Client: The target is a C-type lectin domain-containing protein from Ostreidae, and its sequence is MSRNLELDNYVLNETKFRIQAIHEINRPQCVHQCLRHGKECEGVLVNEIRQHCWLLKCSMNQRFIQKGFMEMESGWNFYKNDKACKPGWTPYSSHCYYFGNSLKYTWNETSFHCQELGGYLVRIENEEENTWLTTIFPIDEIEADKYFAFAVWIGAISLSPTGPYKWGLSGPILDYQPWYPGEPTNSAEELCVNLLASGLWNNVPCMLRYYFICESE
The binder is a 94-residue minibinder, and its starting sequence is MDVELSFEKPKFKWEEDGFEIYKLHIKATIDGKEVLTLAYFERPDPDSDDESEPKFTLIGLSDYDEDDDEEEIKEAVLDRLEEITDEVVEEIDS

Predicted complex (target, then binder):
Amino acid sequence: MSRNLELDNYVLNETKFRIQAIHEINRPQCVHQCLRHGKECEGVLVNEIRQHCWLLKCSMNQRFIQKGFMEMESGWNFYKNDKACKPGWTPYSSHCYYFGNSLKYTWNETSFHCQELGGYLVRIENEEENTWLTTIFPIDEIEADKYFAFAVWIGAISLSPTGPYKWGLSGPILDYQPWYPGEPTNSAEELCVNLLASGLWNNVPCMLRYYFICESE
Amino acid sequence: MDVELSFEKPKFKWEEDGFEIYKLHIKATIDGKEVLTLAYFERPDPDSDDESEPKFTLIGLSDYDEDDDEEEIKEAVLDRLEEITDEVVEEIDS
């Protein structure tokens, strides 16, 4: 596991993303507990002064501070599981995620590109995962202009303007669907879904080009 | 760059904080080449005392000429949309 120095002296300000809190424990013991917890422990917050350990289901970066998820408290350090995912991929709860921010693709091109990378277009199953994705990845920074929306492709698509939306055309029907107000639009031209930097979803034409998030096992 | 626009009747989506929000499909012809885009249009609620200017936000672009700069395309489309704001409002209110 490796330390992210940019998170020194910060701790999560709520229990979101936490698997377990452990007391009277040092750093080696905290890391050991994470590694023994199974595949869902992806990092730890440890405070050796207080002898506190939080097992976390996700990796973190300095954007967690910027978005107000962390508060300053002396002695806390963050260590991530470096071997959970291949280089360029970021771990969350036994899965790996890749932020494609180099070239924009259509939805279909993105689906194929994610497969070439060994994954699939991201499937977002709950609010905690959705919040993590919009925090860990700099979606709001890739097109910093006040007149343009920030969005990335996700794996949700429909065959019909009235739904149902699915994870890929042959995948399960969505349960969690945090639509932007007034969405999804009932339009035969808007069958593919993007994730806005706000964390809400929008249906749009599948031939529009966006950056994207892939997921893998 | 020369931009010609057509748009479908804007669809009302939401009202928030004294603003109405619409979504509209836009077909742009840029130097003879077609680019599809989507926009949100925000305007003050007609019953509001707010005199803020309405605004457009582009949501994405389809394929465009590989040699063109995406940001220049977005800016040109947005500038042209702002020129035709009264036409968009008329279509909403018709």
């Amino acid at each position: 596991m490796s330390r992210n120095l940019e998170l020194d002296n910060y701790v999560l300000n709520e229990t979101k993303f936490r698997i377990q809190a452990i007391h009277e424990i040092n750093r080696p013991q905290c890391v050991h507990q994470c590694l023994r917890h199974g595949k869902e422990c992806e990092g730890v917050l440890v405070n050796e002064i207080r002898q506190h350990c939080w097992l976390l289901k996700c990796s973190m970066n300095q954007r967690f501070i910027q978005k107000g998820f962390m508060e300053m408290e002396s002695g806390w350090n963050f260590y991530k599981n470096d071997k959970a995912c291949k280089p360029g991929w970021t771990p969350y709860s036994s899965h790996c995620y890749y932020f494609g921010n180099s070239l924009k693709y259509t939805w279909n091109e993105t689906s194929f590109h994610c497969q070439e990378l060994g994954g699939y277009l991201v499937r977002i199953e709950n609010e905690e995962e959705n919040t993590w994705l919009t925090t860990i990845f700099p979606i709001d920074e890739i097109e910093a202009d006040k007149y343009f929306a920030f969005a990335v492709w996700i794996g949700a698509i429909s065959l019909s303007p009235t739904g149902p939306y699915k994870w890929g055309l042959s995948g399960p029907i969505l349960d969690y669907q945090p639509w932007y107000p007034g969405e999804p639009t009932n339009s035969a031209e808007e069958l593919c879904v993007n994730l806005l930097a706000s964390g809400l979803w929008n249906n749009v034409p599948c031939m529009l080009r966006y950056y994207f998030i892939c997921e893998s096992e | 760059m020369d931009v010609e626009l057509s748009f479908e009747k804007p669809k009302f989506k939401w009202e928030e904080d004294g603003f109405e929000i619409y979504k509209l499909h836009i077909k742009a012809t840029i130097d003879g080449k077609e680019v599809l885009t989507l926009a949100y249009f925000e305007r003050p609620d007609p019953d509001s005392d707010d005199e803020s200017e309405p605004k457009f936000t582009l949501i994405g672009l389809s394929d465009y000429d590989e040699d063109d700069d995406e940001e220049e395309i977005k800016e040109a489309v947005l500038d042209r949309l702002e020129e035709i704001t009264d036409e968009v409002v008329e279509e909403i209110d018709s």

Consultant: Every structure and binding effect discussed here is a computed prediction; none has been measured.

Client: Quick sanity check on Leu38Tyr + Leu58Phe + Ile59Asn + Leu78Val, three strand positions and one on helix 1: gain, loss, or wash?

Consultant: Loss, and a large one by prediction, so the baseline stays as it is. The binder's Leu38 lies against the target's Val204, while Tyr38 moves over to Glu190 and Pro205. Phe58 keeps Leu58's backbone hydrogen bonds to Tyr147 and Ala149 and covers Tyr147 as well as Phe148. Asn59 keeps the backbone bond to Tyr210 and adds one from its side chain, and Val78 still touches Tyr147. Elsewhere, the binder's Asp63 loses its salt bridge to Arg209, which may be part of the cost. With four changes made together, no single one can be blamed.

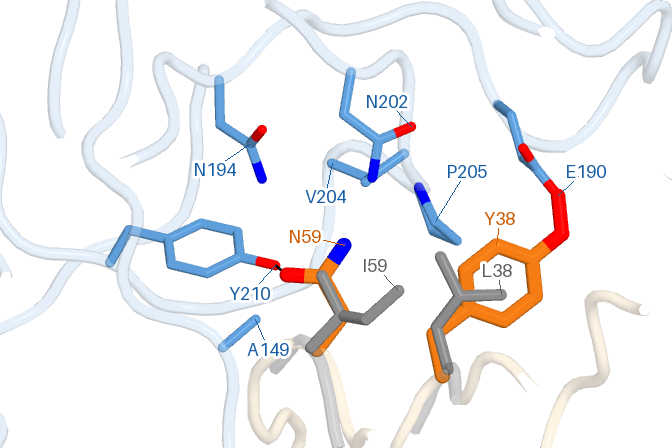
Close-up of Ile59Asn and Leu38Tyr, with the old side chains in gray, the new ones in orange, and target residues including Glu190, Val204, Pro205 and Tyr210 in blue. The close-ups each come from a single predicted structure, whose polar contacts are dashed; the discussion ignores those that don't recur across predictions.

Client: What is the expected affinity change for the Lys23Tyr variant, in strand 3?

Consultant: A large decrease, so the change is not kept. In the baseline, Lys23 forms salt bridges with the target's Glu183 and Glu190, and its side chain also hydrogen-bonds to Thr185, Asn202 and the backbone of Asn203. Tyr23 has no dependable modelled position, so its own contacts can't be read. The likely reason is charge: tyrosine is neutral and cannot answer two glutamates as lysine does.

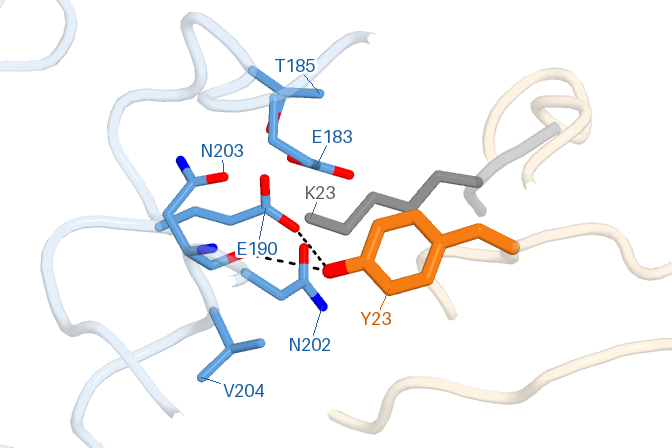
Close-up of Lys23Tyr with target residues Glu183, Thr185, Glu190, Asn202, Asn203 and Val204.

Client: How does the Lys74Asn variant, on helix 1, stack up against the baseline on binding?

Consultant: Far behind it, according to the prediction, and the baseline holds. Lys74 lies across the target's Phe148, but it also sits near Lys104, a like charge that its removal might have relieved. Asn74 isn't placed reliably, so the new contacts are unknown. Perhaps the shorter asparagine covers Phe148 less well.

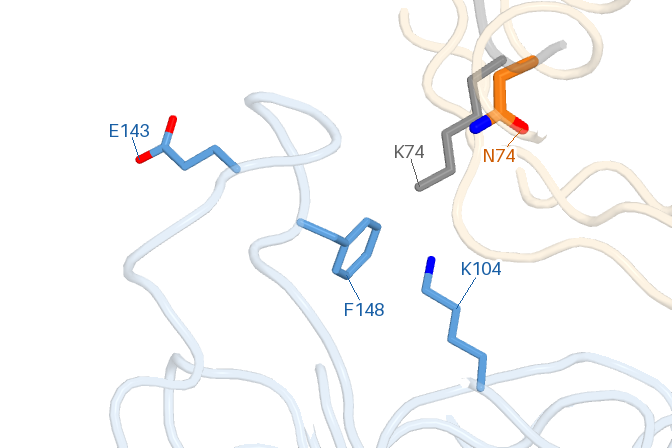
Close-up of Lys74Asn with target residues Lys104, Glu143 and Phe148.

Client: Quick sanity check on Lys11Ile, in strand 2: gain, loss, or wash?

Consultant: A predicted gain, and Ile11 joins the baseline. The side chain of Lys11 hydrogen-bonds to the backbone of the target's Asn186. Ile11 gives that up and rests against Thr185 instead, where the binder's Lys23 now makes contact too. The binder's His25 loses a hydrogen bond to Glu189. It seems that nonpolar contact at Thr185 repays the lost polar ones.

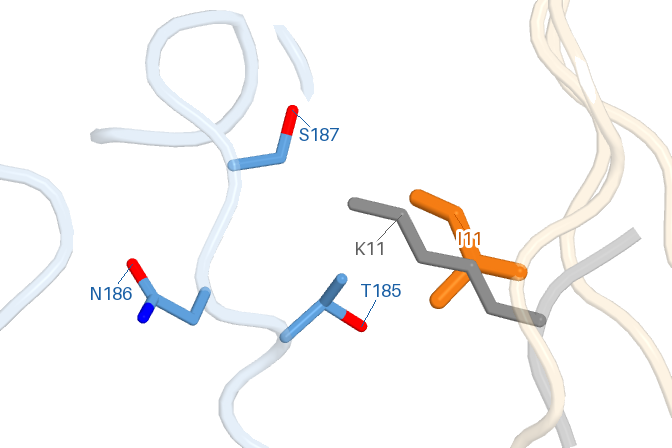
Close-up of Lys11Ile with target residues Thr185, Asn186 and Ser187.

Client: What is the expected affinity change for the Leu36Trp + Glu70Tyr variant, one change in strand 4 and one on helix 1?

Consultant: A large decrease, and neither change is kept. Leu36 sits against the target's Met207, and Glu70 forms a salt bridge with Lys104. Neither replacement has a trustworthy position in the model. Tyrosine carries no negative charge to pair with Lys104, which could account for some of the loss, but this step cannot separate it from the effect of the bulky Trp36.

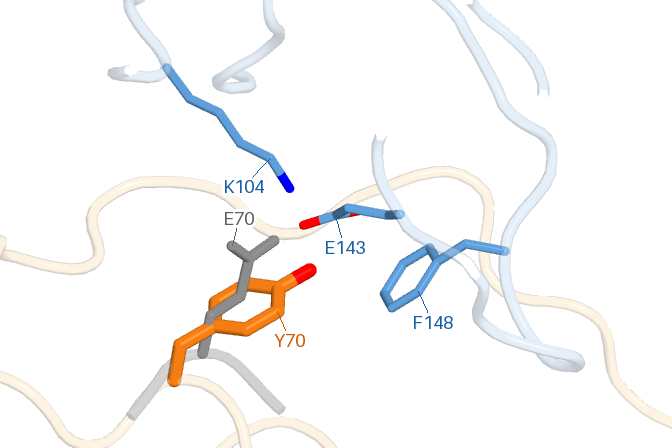
Close-up of Glu70Tyr with target residues Lys104, Glu143 and Phe148.

Client: How does the Asp47Glu variant, in a loop, stack up against the baseline on binding?

Consultant: Roughly level, by prediction, and Asp47 stays. Neither the old side chain nor the new one has a lasting contact with the target. The binder's Tyr40 picks up contact with Tyr147, without a visible benefit. Swapping one acid for another away from the target would be expected to matter little.

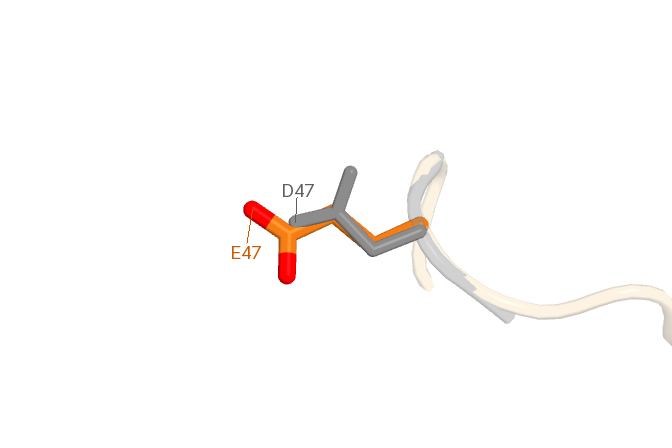
Close-up of Asp47Glu, with no target residue close enough to be drawn.

Client: Quick sanity check on Glu70Leu, on helix 1, this time alone: gain, loss, or wash?

Consultant: Loss, again predicted to be large, so Glu70 remains. Its salt bridge to the target's Lys104 disappears, and Leu70 finds no stable contact to replace it. The binder's Lys13 gains contact with Gly182 and Tyr64 with Arg209, while Trp14 leaves Phe148. Because this change stands alone, the loss belongs to position 70, and the missing negative charge is the simplest explanation.

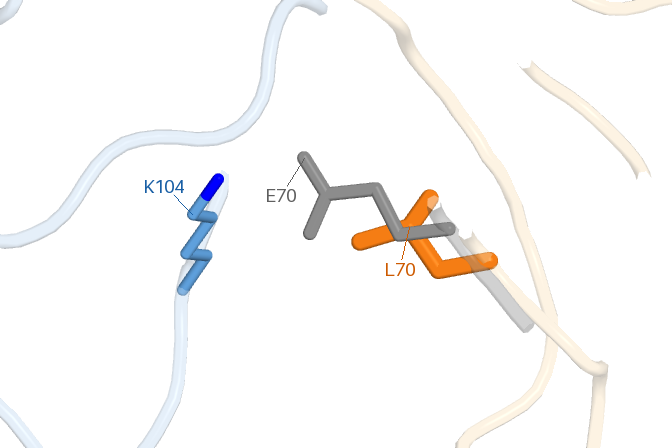
Close-up of Glu70Leu with target residue Lys104.

Client: What is the expected affinity change for the Trp14Ser + Leu61Phe + Ser62Lys + Asp86Glu variant? It touches strand 2, a loop twice, and helix 1.

Consultant: A large decrease, and the baseline is unchanged. Trp14 covers the target's Phe148 and Tyr180, Leu61 pairs backbone to backbone with Arg209, and Ser62 touches Met207. Asp86 has no settled contact. None of the four new side chains can be placed with confidence. Serine is too small to cover what tryptophan does, which may contribute, but the four effects cannot be pulled apart.

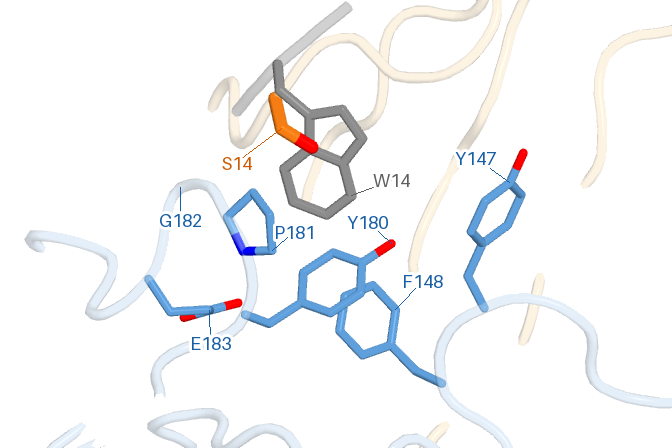
Close-up of Trp14Ser with target residues Tyr147, Phe148, Tyr180, Pro181, Gly182 and Glu183.

Client: How does the Tyr40Asp + Lys55Phe + Leu61Ser + Glu70Ala variant stack up against the baseline on binding? Those are two strand positions, a loop and helix 1.

Consultant: Behind it, the prediction says, and nothing is carried forward. Tyr40 rests on the target's Phe148 and hydrogen-bonds to Glu183 and Asn202, whereas Asp40 only grazes Tyr180. Ser61 loses the backbone pairing with Arg209 and makes just slight contact with Tyr147, Phe148 and Ala197. Ala70 gives up the salt bridge to Lys104 and touches Tyr147. Position 55 has no steady contact either way. A negative Asp40 is probably a poor match for a site containing Glu183, but the whole binder also settles differently, so blame can't be assigned.

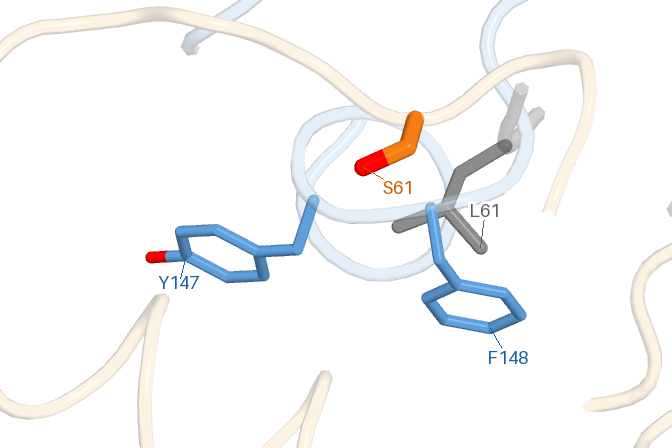
Close-up of Leu61Ser with target residues Tyr147 and Phe148, the old binder laid onto the new pose.

Client: Quick sanity check on Glu20Lys, in strand 3: gain, loss, or wash?

Consultant: A wash, as predicted, and Glu20 stays. Position 20 has no lasting contact with the target before or after, which probably explains why even a reversal of charge matters so little. Elsewhere, the binder's Thr57 gains contact with Tyr147 and Tyr40 loses its hydrogen bond to Asn202.

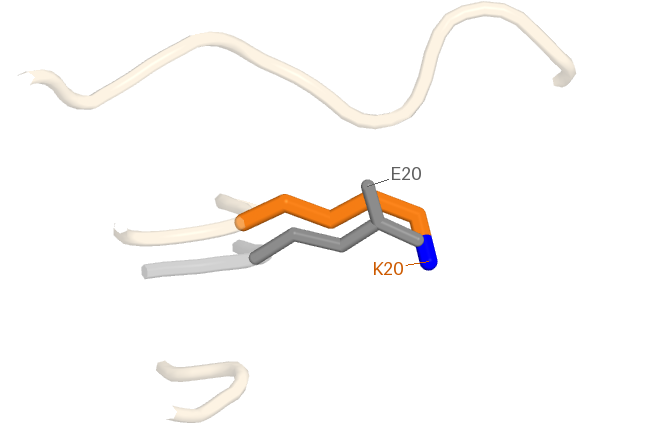
Close-up of Glu20Lys, with no target residue close enough to be drawn.

Client: What is the expected affinity change for the Ile11Leu + Glu42Leu + Ile59Leu + Glu70Ala variant, with three strand changes and one on helix 1?

Consultant: A large decrease, and all four changes are dropped. In the baseline, Ile11 touches the target's Thr185, and Glu42 both contacts and hydrogen-bonds to Tyr147. Ile59 covers Phe148 while its backbone bonds to Tyr210, and Glu70 pairs with Lys104. The new side chains have no reliable positions. Losing the acid at 70 is a plausible contributor, since Glu70Leu alone is also predicted to be costly, but this step doesn't isolate it.

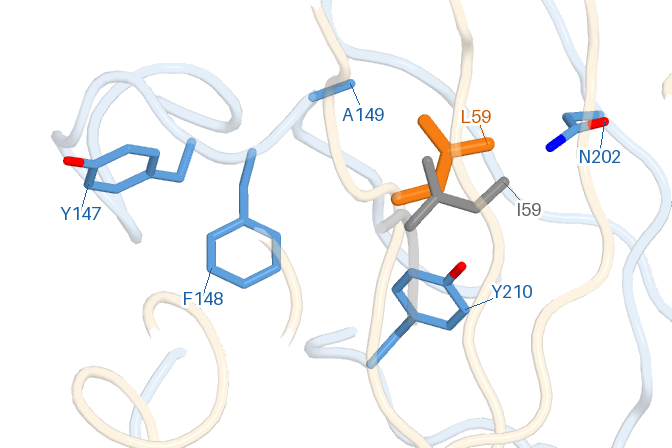
Close-up of Ile59Leu with target residues Tyr147, Phe148, Ala149, Asn202 and Tyr210.

Client: How does the Leu38Tyr + Glu42Pro variant, both changes in strand 4, stack up against the baseline on binding?

Consultant: Far behind it, by prediction, so both original residues stay. Leu38 lies against the target's Val204 and Leu208, and Glu42 contacts and hydrogen-bonds to Tyr147. The model gives no firm placement for either replacement. Proline often disturbs strands, which may be the problem here, though Tyr38 could share the responsibility.

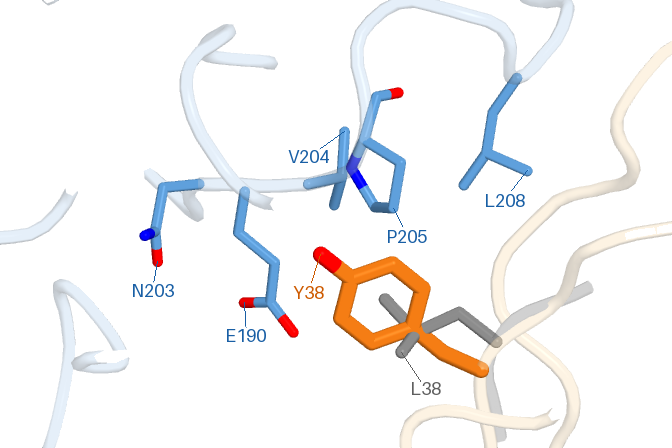
Close-up of Leu38Tyr with target residues Glu190, Asn203, Val204, Pro205 and Leu208.

Client: Quick sanity check on Trp14His + Ile59Ser, in strands 2 and 5: gain, loss, or wash?

Consultant: A predicted gain, and both changes enter the baseline. Trp14 covers the target's Phe148 and Tyr180, while His14 sits against Pro181. Ile59 gives up its contact with Phe148. Ser59 keeps the backbone bond to Tyr210, and its side chain adds hydrogen bonds to Tyr210 and to the backbone of Phe148. The binder's Lys13 gains contact with Gly182 and Glu183, but Tyr40 loses its hydrogen bond to Glu183. The added polar bonds at 59 may help, though the two changes are not separated.

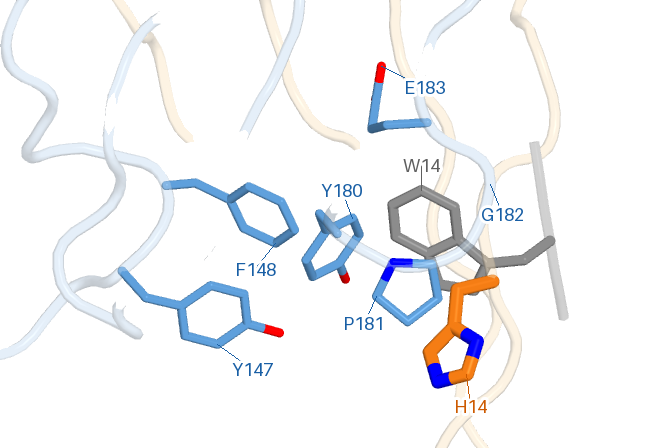
Close-up of Trp14His with target residues Tyr147, Phe148, Tyr180, Pro181, Gly182 and Glu183.

Client: What is the expected affinity change for the Glu20Gln + Ala39Ser + Ser59Leu + Val89Ile variant? That is three strand positions and one on helix 1.

Consultant: An increase, and all four changes are carried forward. Leu59 gives up the side-chain hydrogen bonds of Ser59 but keeps the backbone bond to the target's Tyr210. Positions 20, 39 and 89 have no steady contact before or after. Elsewhere, the binder's Tyr40 regains its hydrogen bond to Glu183 and touches Tyr180, and Lys23 gains contact with Glu183. Against that, Ile11 leaves Thr185, and Leu38 leaves Pro205 and Leu208. The contacts don't settle which change matters.

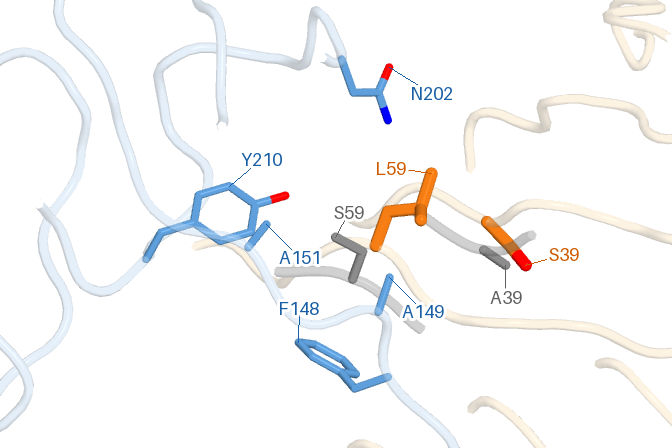
Close-up of Ser59Leu and Ala39Ser with target residues Phe148, Ala149, Ala151, Asn202 and Tyr210.

Client: How does the Leu58Phe + Leu78Ile variant, in strand 5 and on helix 1, stack up against the baseline on binding?

Consultant: Behind it, in the prediction, and neither change is kept. Phe58 retains the backbone bonds to the target's Tyr147 and Ala149 and touches Tyr147 as well as Phe148. Ile78 keeps Tyr147 and adds Phe148. The binder's Glu70 and Glu71 also move away from the like-charged Glu143, which ought to help. The listed contacts therefore do not explain the loss.

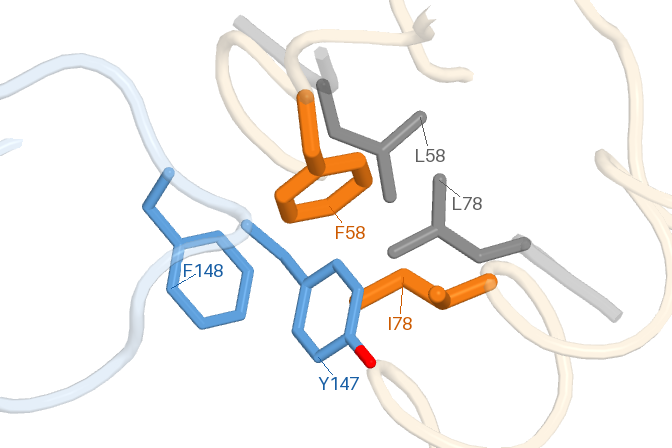
Close-up of Leu58Phe and Leu78Ile with target residues Tyr147 and Phe148.

Client: Quick sanity check on Leu58Phe alone, in strand 5: gain, loss, or wash?

Consultant: A predicted loss, so Leu58 stays. Phe58 keeps both backbone bonds and its contact with the target's Phe148. The only listed difference is that the binder's Asp63 no longer rests against Arg209. With the change isolated, phenylalanine itself is unfavorable here in the prediction, perhaps because its larger ring fits less comfortably than leucine.

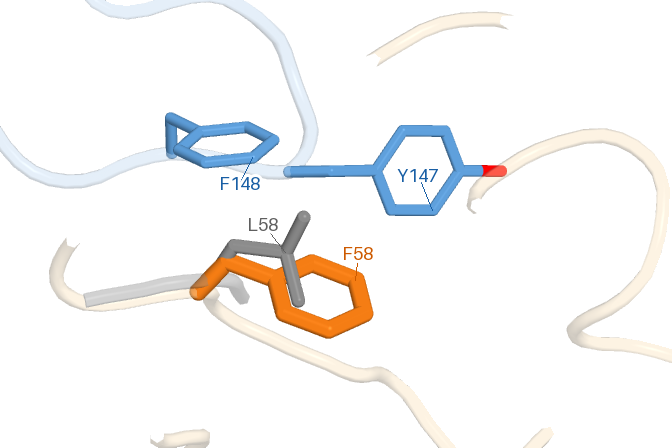
Close-up of Leu58Phe with target residues Tyr147 and Phe148.

Client: What is the expected affinity change for the Glu70Ala variant, on helix 1, with nothing else altered?

Consultant: A large decrease, and Glu70 stays in the baseline. Glu70 pairs with the target's Lys104 despite sitting near the like-charged Glu143. Ala70 reaches nothing steadily. The binder's Leu38 and Leu59 gain contact with Pro205 and Leu208, but His14 leaves Pro181, Lys23 leaves Glu183 and Leu36 leaves Met207. As with Glu70Leu, the lost negative charge is the likeliest reason.

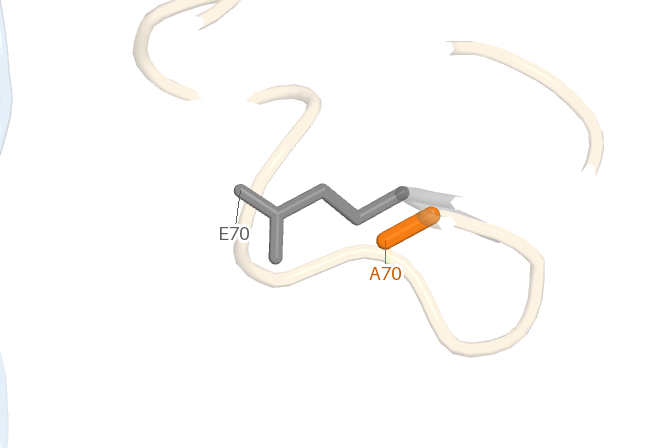
Close-up of Glu70Ala, the old binder laid onto the new pose, with no target residue close enough to be drawn.

Client: Which design is best overall, and how does it differ from the start?

Consultant: It is the baseline formed when Glu20Gln + Ala39Ser + Ser59Leu + Val89Ile is added. Relative to the start it carries Lys11Ile + Trp14His + Glu20Gln + Ala39Ser + Ile59Leu + Val89Ile, and it is predicted to bind far better. Its sequence is MDVELSFEKPIFKHEEDGFQIYKLHIKATIDGKEVLTLSYFERPDPDSDDESEPKFTLLGLSDYDEDDDEEEIKEAVLDRLEEITDEVIEEIDS

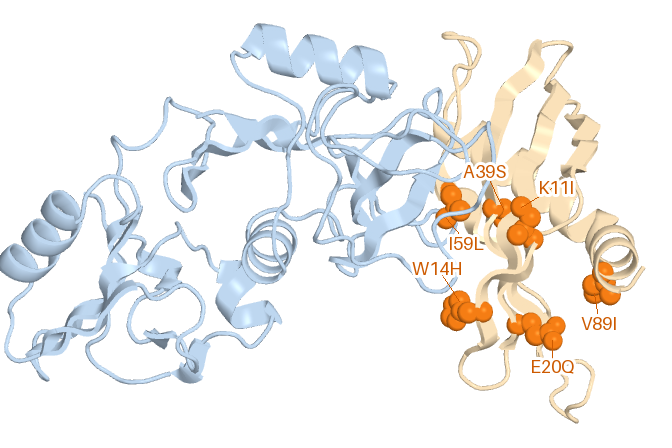
The whole final complex, with the target in pale blue, the binder in pale orange, and the side chains that differ from the start as orange spheres.

Client: What does this target want from a binder?

Consultant: The predictions favor matching its charges first. An acid at binder position 70 answers the target's Lys104, and leucine or alanine there, each tried alone, is costly. Lysine at 23 answers Glu183 and Glu190, and tyrosine is a poor substitute. Lys13 also pairs with Glu183, though no step tests it. Lysine at 74 is favored over asparagine, for less certain reasons.

The nonpolar positions seem to need the right size as well as greasiness. Leucine at 58 is favored over phenylalanine beside Phe148, even though the backbone bonds survive the swap. Leucine at 38 suits the area around Val204, and tyrosine appears there only in combinations that do badly. Isoleucine at 11 is favored over lysine.

Other lessons are looser. Histidine at 14 arrives in a favorable pair, while serine there appears in an unfavorable group. Position 59 accepts serine or leucine in improved combinations, but asparagine, and leucine in another setting, appear in poor ones, so its partners may matter. Positions 20 and 47, away from the target, tolerate the single changes tried. The predictions advise against removing the charges at 23 and 70, enlarging Leu58, or placing proline at 42 without testing it alone.